The target is a bacterial DUF6970 domain-containing protein.

Target sequence: MPDEPDAQPAAVSDEWLTNLVQQLRQEDPANPPAKIYRYKYKEQTVYYLTSRCCDIPGKLFDVNGEVICEPDGSITGEGDGKCADFFKERTNETLIWEDKREQ

Starting nanobody, numbered sequentially along the chain: QVQLQESGGGLVQAGGSLRLSCAASGSDISKYIVTWYRQAPGKQREWVATMDDEGNKNYASSVEGRFTLSRDNAKNTVYLQMNSLKPEDTAVYYCNLLGISDLYWGQGTQVTVSS

The predicted pose of the binder on its target:
């Protein structure tokens, strides 16, 4: 892909993503192990951090690291209701990171 | 195991240019999100630029328009071309590789910009 200075329509800072992974690696390994995926959702690139024990909800981030919603998790497993269609409508699943440390 | 090596630092006058290299061995660098950070003495580490796994490039506002990322897959290397250097760019520059199950830091390369 050629490097064109003005061909980048969306500013994406991946500093937040690397910082999130470093934070997760400094914490005890979660159960189930934490994973971060990238998807296309409603024509936007989004990142999904999986839900984890105990009552830690999943989080859906935009490209700037802002939380859009909690698509799943909590006691009920149904998230915060702000993106109820996420699991149905998501496409282009790409695994970005997973915690492979022992639990 | 992935090994990475930064190089290309040095002493340069303000307005000059340097090209930093982040060379990897043991795995294909294109599978990693590659991030440059810098740290000046007595300051916190600062994000500089990121090339994600799809080749998208993003820059801190303090360097945008002056620094350019590129990748040479045959050499398994990501470059940071630094133009119009200023004394405030003086720092140790670090390359970070974020993979699916791994994360690597280089040992750093010193960049010194004299006024």
């Amino acid at each position: 892909m050629p490097d064109e200075p003005d061909a980048q329509p969306a500013a994406v800072s991946d500093e937040w993503l690397t910082n999130l992974v470093q934070q997760l690696r400094q914490e005890d390994p979660a159960n189930p192990p934490a994973k971060i995926y990238r998807y296309k959702y409603k024509e936007q690139t989004v990142y999904y951090l999986t839900s984890r024990c105990c009552d830690i909800p999943g989080k859906l981030f935009d490209v700037n690291g802002e939380v859009i919603c909690e698509p799943d998790g909590s006691i009920t497993g149904e998230g915060d209701g702000k993106c109820a269609d996420f699991f149905k409508e998501r496409t282009n699943e790409t695994l970005i990171w997973e915690d492979k440390r022992e639990q | 195991q992935v090994q990475l090596q930064e190089s290309g630092g040095g002493l340069v006058q303000a307005g000059g240019s340097l090209r930093l290299s982040c060379a990897a061995s043991g795995s294909d660098i294109s599978k990693y999100i590659v991030t440059w950070y810098r740290q000046a003495p007595g300051k916190q580490r600062e994000w500089v630029a990121t090339m994600d796994d799809e080749g998208n490039k993003n820059y801190a506002s303090s360097v945008e328009g002056r620094f350019t990322l590129s990748r040479d897959n045959a050499k398994n290397t990501v470059y940071l071309q630094m133009n119009s250097l200023k004394p405030e760019d003086t720092a140790v520059y670090y390359c970070n590789l974020l993979g699916i199950s791994d994360l690597y830091w280089g040992q750093g390369t010193q960049v010194t910009v004299s006024s």

Every structure here is a prediction, and each edit's effect on binding is judged from those modelled complexes rather than measured.

The first candidate, Ser101Asp, scores below the starting design. The serine sits in the binder's CDR3 loop and rests against the target's Lys100, so an aspartate might seem a natural partner. The variant has no reliable predicted pose, however, and no salt bridge can be claimed. The target's Glu98 is also nearby and may repel the added charge. The starting design remains the incumbent.

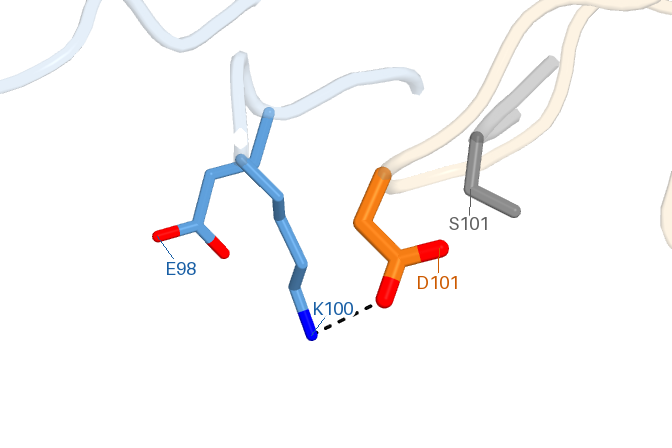
Ser101Asp near the target's Glu98 and Lys100, with the old side chain in gray, the new one in orange and target residues in blue. Here and below, any dashes link polar atoms that lie close in one sampled model; the text goes by what most predictions agree on, which may be fewer bonds.

Gly99Thr + Ile100Val, also in CDR3, scores far above the incumbent. Little changes at the edited positions. Threonine only grazes the target's Ile96 and Trp97, as glycine did, while valine keeps both the packing on the target's Leu95 and the backbone hydrogen bond with its Glu98.

The gains appear next door, where the binder's Leu98 now lies against the target's Trp97, and the binder's Asp102 meets the target's Arg25 in a salt bridge. Replacing a flexible glycine with a beta-branched residue may settle the loop into a better shape, but the edits arrive together and neither can take the credit alone. Both are carried forward.

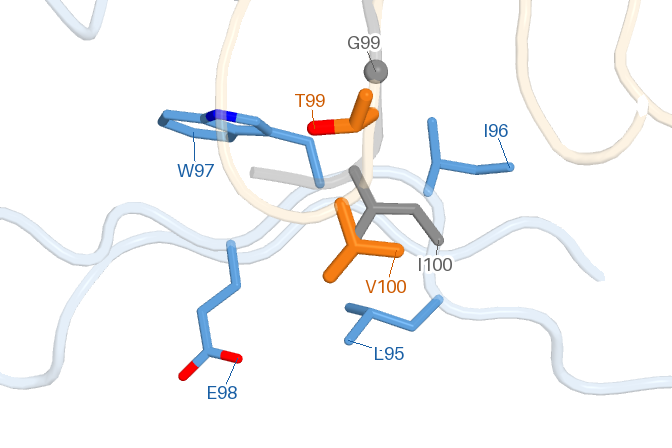
Gly99Thr + Ile100Val beside the target's Leu95, Ile96, Trp97 and Glu98.

Asp102Gly is expected to hurt badly. Glycine has no side chain with which to touch the target's Arg25 or balance its charge, and the model can no longer place the binder with confidence. The newly formed salt bridge probably helps hold CDR3 against the target's helix, although glycine could also loosen the loop itself. Aspartate stays.

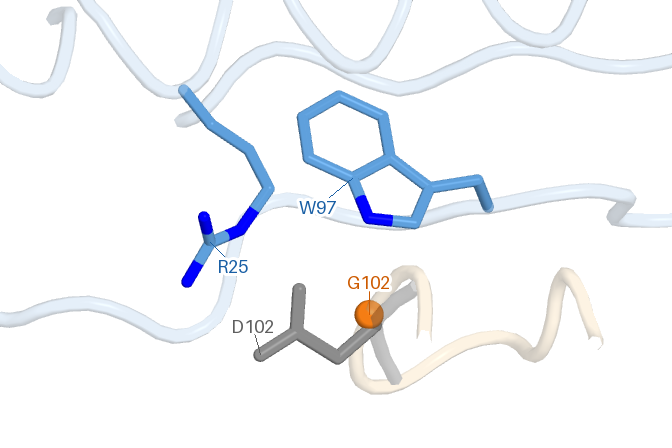
Asp102Gly laid onto the incumbent's pose, with the target's Arg25 and Trp97.

With Asn56Ser, the candidate scores about level with the incumbent. Neither side chain makes a lasting contact with the target from this CDR2 position, which fits an indifference to swapping one small polar residue for another. The binder's Trp47 stops packing on the target's Asp14, at no evident cost. The edit is not kept.

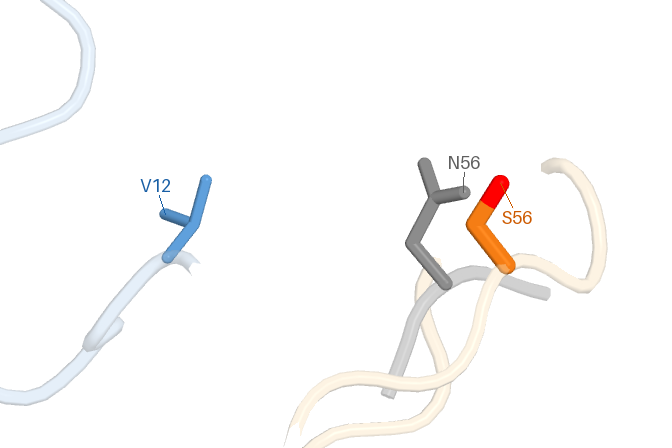
Asn56Ser, shown with the target's Val12.

Leu103Glu scores far below the incumbent. This CDR3 leucine lies across Thr18, Val21 and Gln22, which share one face of a target helix. With glutamate in its place, the prediction yields no dependable pose. A carboxylate is costly to pull out of water and press against a valine, and that penalty likely outweighs any attraction to the target's nearby Arg25.

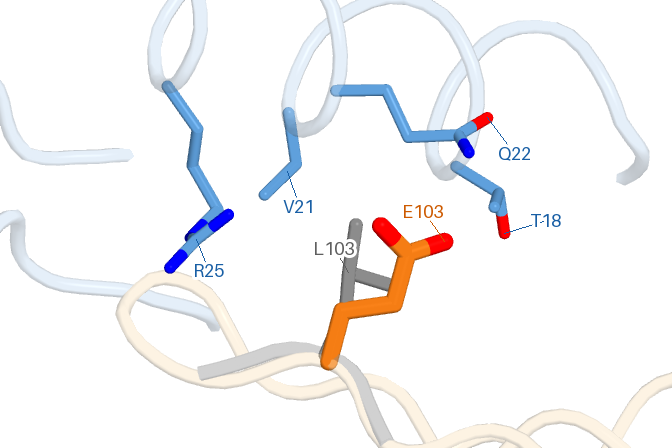
Leu103Glu laid onto the incumbent's pose, with the target's Thr18, Val21, Gln22 and Arg25.

Asp102Gln is expected to hurt a great deal. Glutamine is polar and can form hydrogen bonds, but it is longer than aspartate and has no charge to pair with the target's Arg25. The binder's placement again becomes uncertain. Taken with the glycine result, this suggests that the position needs a short acidic side chain, and that polarity alone is not enough.

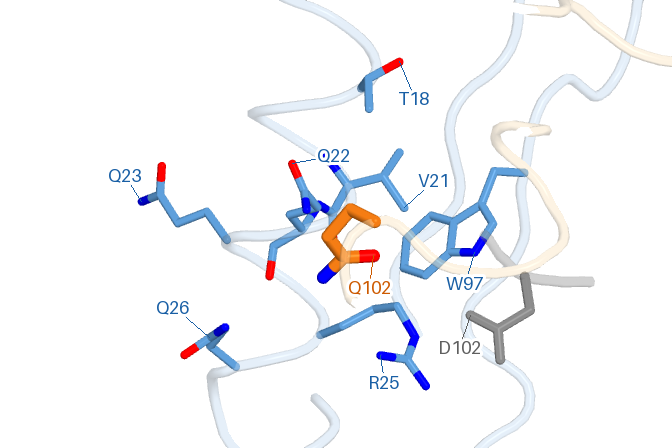
Asp102Gln laid onto the incumbent's pose, with target residues including Gln22, Arg25, Gln26 and Trp97.

The conservative edit Leu103Val scores below the incumbent. Valine still reaches the target's Thr18, Val21 and Gln22, while farther off the binder's Trp47 loses its packing on the target's Asp14. That same loss accompanied Asn56Ser without harm, so it is a weak explanation. More likely, the shorter valine covers the helix face less fully than leucine does.

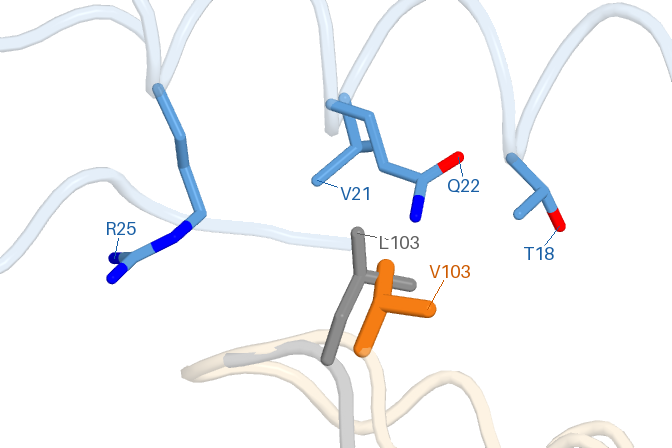
Leu103Val with the target's Thr18, Val21, Gln22 and Arg25.

Asp53Lys + Leu98Val is expected to hurt. In the incumbent, Asp53 of CDR2 forms a salt bridge with the target's Arg38, and Leu98 of CDR3 sits among the target's hydrophobic Leu17, Val21 and Trp97. The candidate docks differently, with the lysine pairing with the target's Asp14 and the valine lying against Arg38.

Reversing a charge beside an arginine and shrinking a hydrophobic anchor could each unsettle the original arrangement, and this pair cannot separate the two effects. Neither edit is carried forward.

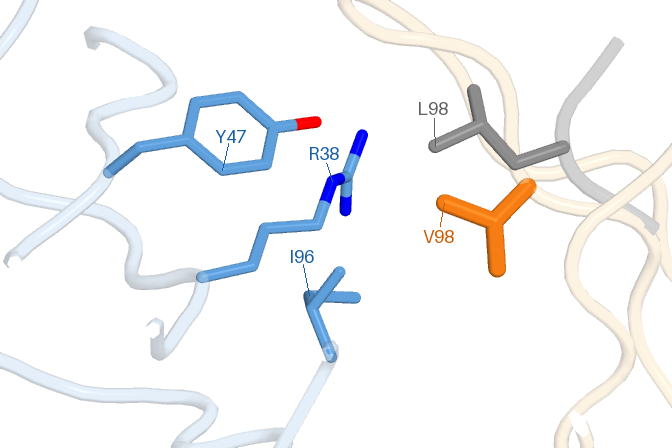
Leu98Val with the incumbent laid onto the candidate's pose, near the target's Arg38, Tyr47 and Ile96.

Thr50Asn scores far above the incumbent. The threonine, in CDR2, only brushes the target's Asp14, whereas asparagine packs against it and forms a hydrogen bond. The binder's Thr35, in CDR1, gains a hydrogen bond to the same aspartate, though Trp47 no longer packs on it.

An aspartate at an interface needs hydrogen bond donors to replace the water it gives up. Asparagine's amide reaches farther than threonine's hydroxyl and seems well placed to supply one. This candidate becomes the incumbent, carrying Thr50Asn along with the earlier CDR3 pair.

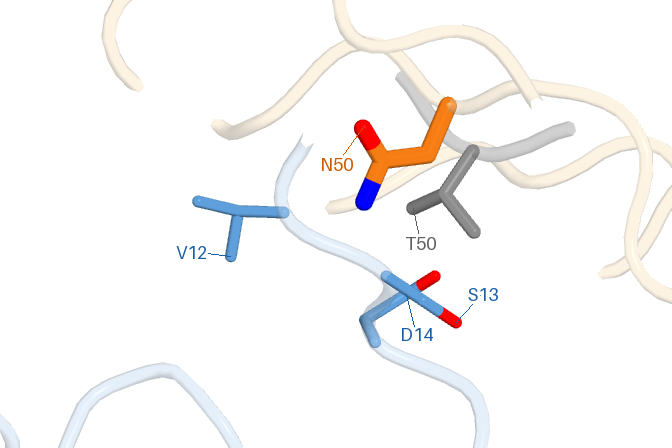
Thr50Asn beside the target's Val12, Ser13 and Asp14.

Thr99Tyr is expected to hurt severely. The binder's threonine makes only glancing contact with the target's Ile96 and Trp97, which might suggest room for an aromatic ring. Yet with tyrosine, no convincing pose emerges. The ring may be too bulky for a loop running so close to the target's strand, or it may alter the shape of CDR3.

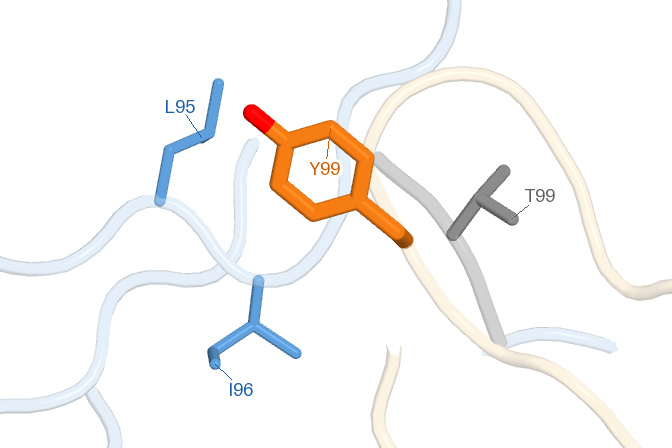
Thr99Tyr near the target's Leu95 and Ile96.

Asp102Gly, now made in the incumbent that carries Asn50, scores below it. This time the complex holds a pose. Glycine just skims the target's Arg25 and Trp97, the salt bridge is gone, and the binder's Ser101 comes to rest on the target's Lys100. The added hydrogen bonds around the target's Asp14 may explain why the penalty is milder than before, but aspartate is preferred in both backgrounds.

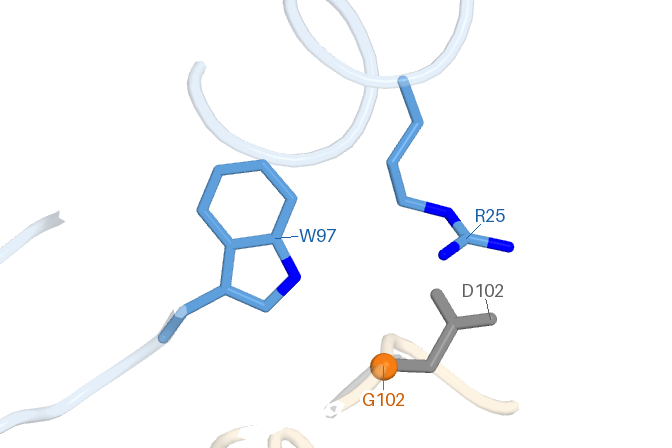
Asp102Gly with the target's Arg25 and Trp97.

Asp53Tyr + Leu103Arg lands far below the incumbent. Tyrosine removes the charge that paired with the target's Arg38, and arginine puts a long, charged side chain where leucine covered the target's Thr18, Val21 and Gln22. The predicted pose is too uncertain to show what either new residue does. With two separate parts of the interface disturbed at once, the loss cannot be assigned to one edit.

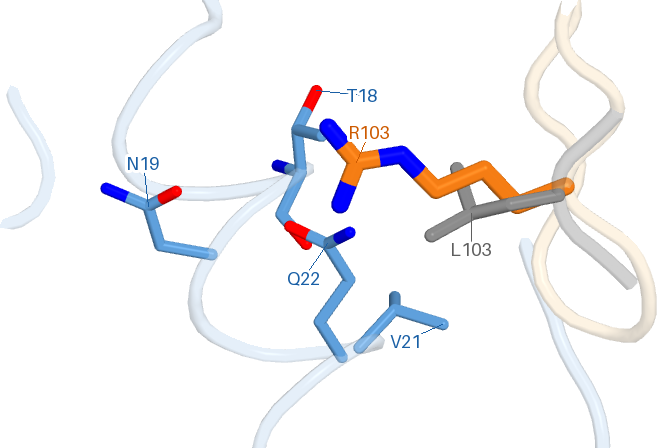
Leu103Arg laid onto the incumbent's pose, with the target's Thr18, Asn19, Val21 and Gln22.

Asp53Trp is expected to hurt substantially. The tryptophan does find somewhere to sit, lying against the target's Arg38 and Ile96, but the aspartate's salt bridge with Arg38 is lost. Aromatic rings often pair well with arginine. Here the added surface contact appears to be a poor substitute for an opposite charge.

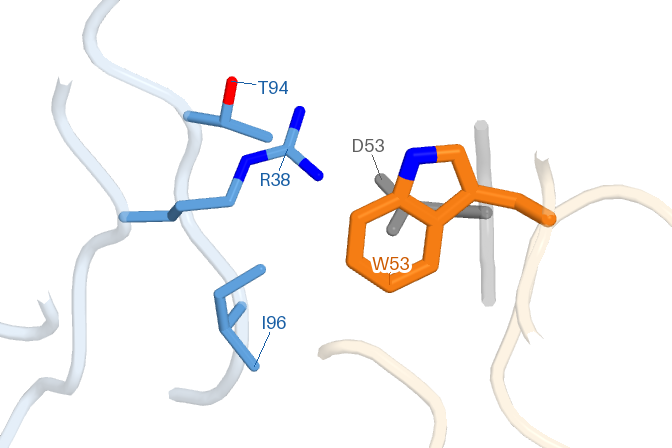
Asp53Trp with the target's Arg38, Thr94 and Ile96.

Asp53Ser also scores far below the incumbent. Serine is small and forms a hydrogen bond with the target's Arg38, but it cannot make a salt bridge. Elsewhere, the binder's Ser101 gains contact with the target's Lys100, and framework residue Tyr37 loses its packing on the target's Thr18. Since a small polar residue and a large aromatic one both fare poorly at position 53, the missing negative charge is the simplest shared explanation.

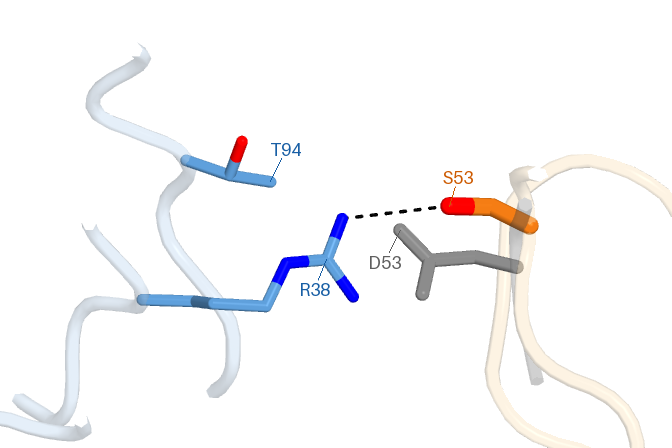
Asp53Ser with the target's Arg38 and Thr94.

For Leu103Met, the prediction is that the edit hurts considerably. Methionine touches the same target residues as leucine: Thr18, Val21 and Gln22. The visible losses lie farther away, where the binder's Thr35 and Trp47 give up hydrogen bonds to the target's Asp14, and its Tyr37 no longer packs on the target's Glu15. The longer, more flexible side chain may seat the binder slightly differently on the helix, straining those polar contacts.

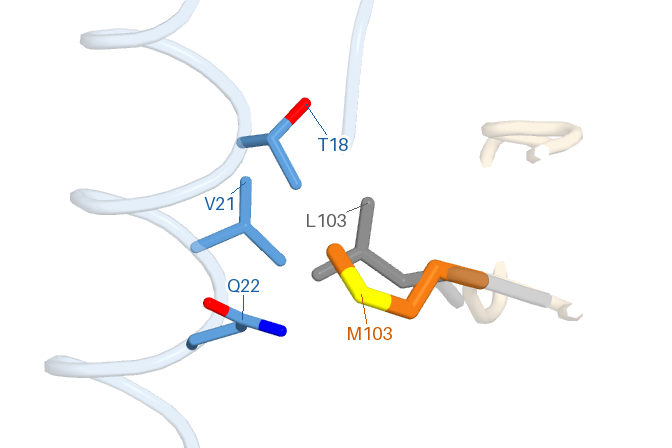
Leu103Met against the target's Thr18, Val21 and Gln22.

Leu103Phe falls far below the incumbent. The ring also lies on the target's Thr18, Val21 and Gln22, but the surrounding contacts suffer. The binder's Tyr37 comes away from Thr18, its Leu98 leaves the target's Trp97, and its Trp47 loses the hydrogen bond to the target's Asp14. With valine, methionine and phenylalanine all trailing leucine, this site seems to select for shape as well as hydrophobicity.

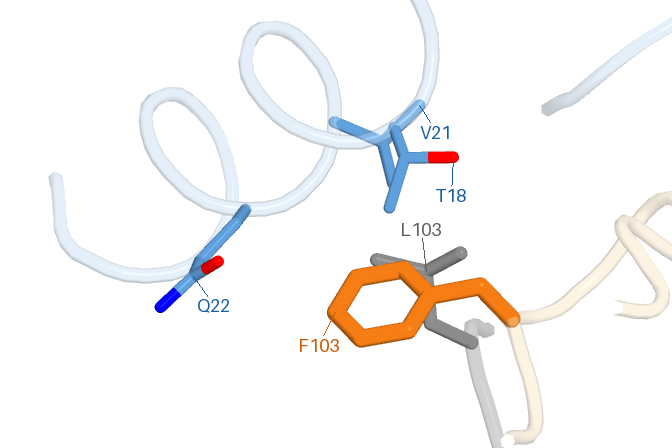
Leu103Phe against the target's Thr18, Val21 and Gln22.

Asn58Ile is expected to hurt. This CDR2 residue packs on the target's Val12 before and after the edit, and isoleucine would seem a good match for a valine. However, the binder's Asn50 switches its hydrogen bond from the side chain of the target's Asp14 to the backbone, and Tyr37 loses its packing on the target's Glu15 and Thr18. The binder's Ser101 picks up contact with the target's Lys100, but the disturbance around Asp14 and the helix probably matters more.

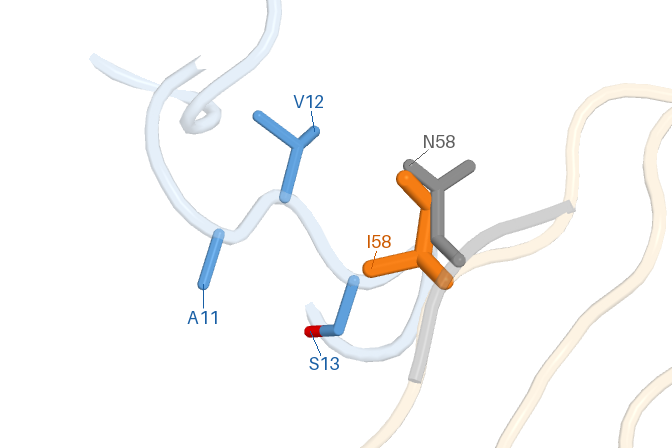
Asn58Ile beside the target's Ala11, Val12 and Ser13.

The best design overall carries Thr50Asn + Gly99Thr + Ile100Val. It scores far above the starting nanobody, and its interface is predicted with confidence.

Its sequence is: QVQLQESGGGLVQAGGSLRLSCAASGSDISKYIVTWYRQAPGKQREWVANMDDEGNKNYASSVEGRFTLSRDNAKNTVYLQMNSLKPEDTAVYYCNLLTVSDLYWGQGTQVTVSS

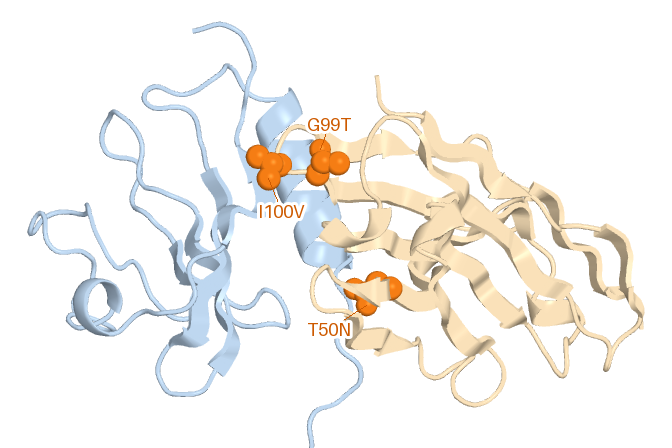
The whole final complex, with the target in pale blue, the binder in pale orange and the side chains that differ from the start as orange spheres.

The predictions favor a binder that meets this target's charged residues with well-matched partners. The target's Asp14 takes hydrogen bonds from the binder's Asn50, Thr35 and Trp47. Its Arg38 pairs with the binder's Asp53 and Glu54, and its Arg25 with Asp102. Every tested replacement of Asp53 or Asp102 scores lower, even one that keeps a hydrogen bond.

They also favor closely fitting hydrophobic side chains. The binder's Leu103 covers the target's Thr18, Val21 and Gln22, and its Leu98 sits among Leu17, Val21, Ile96 and Trp97, although Leu98 is never tested alone. Framework residues Tyr37 and Trp105 add packing on the target's Thr18. Along the target's strand, the preferred pairing is the binder's Thr99 and Val100, with the valine resting on Leu95 and keeping its backbone hydrogen bond to Glu98.

On the binder, the modelled results argue against a bulky ring at position 99, an acid at 101, isoleucine at 58, and any of the charged, smaller, longer or aromatic substitutes tried for Leu103. Even an edit that keeps its own contacts can lower the predicted binding, so the rest of the interface, especially around the target's Asp14, deserves a look after every change.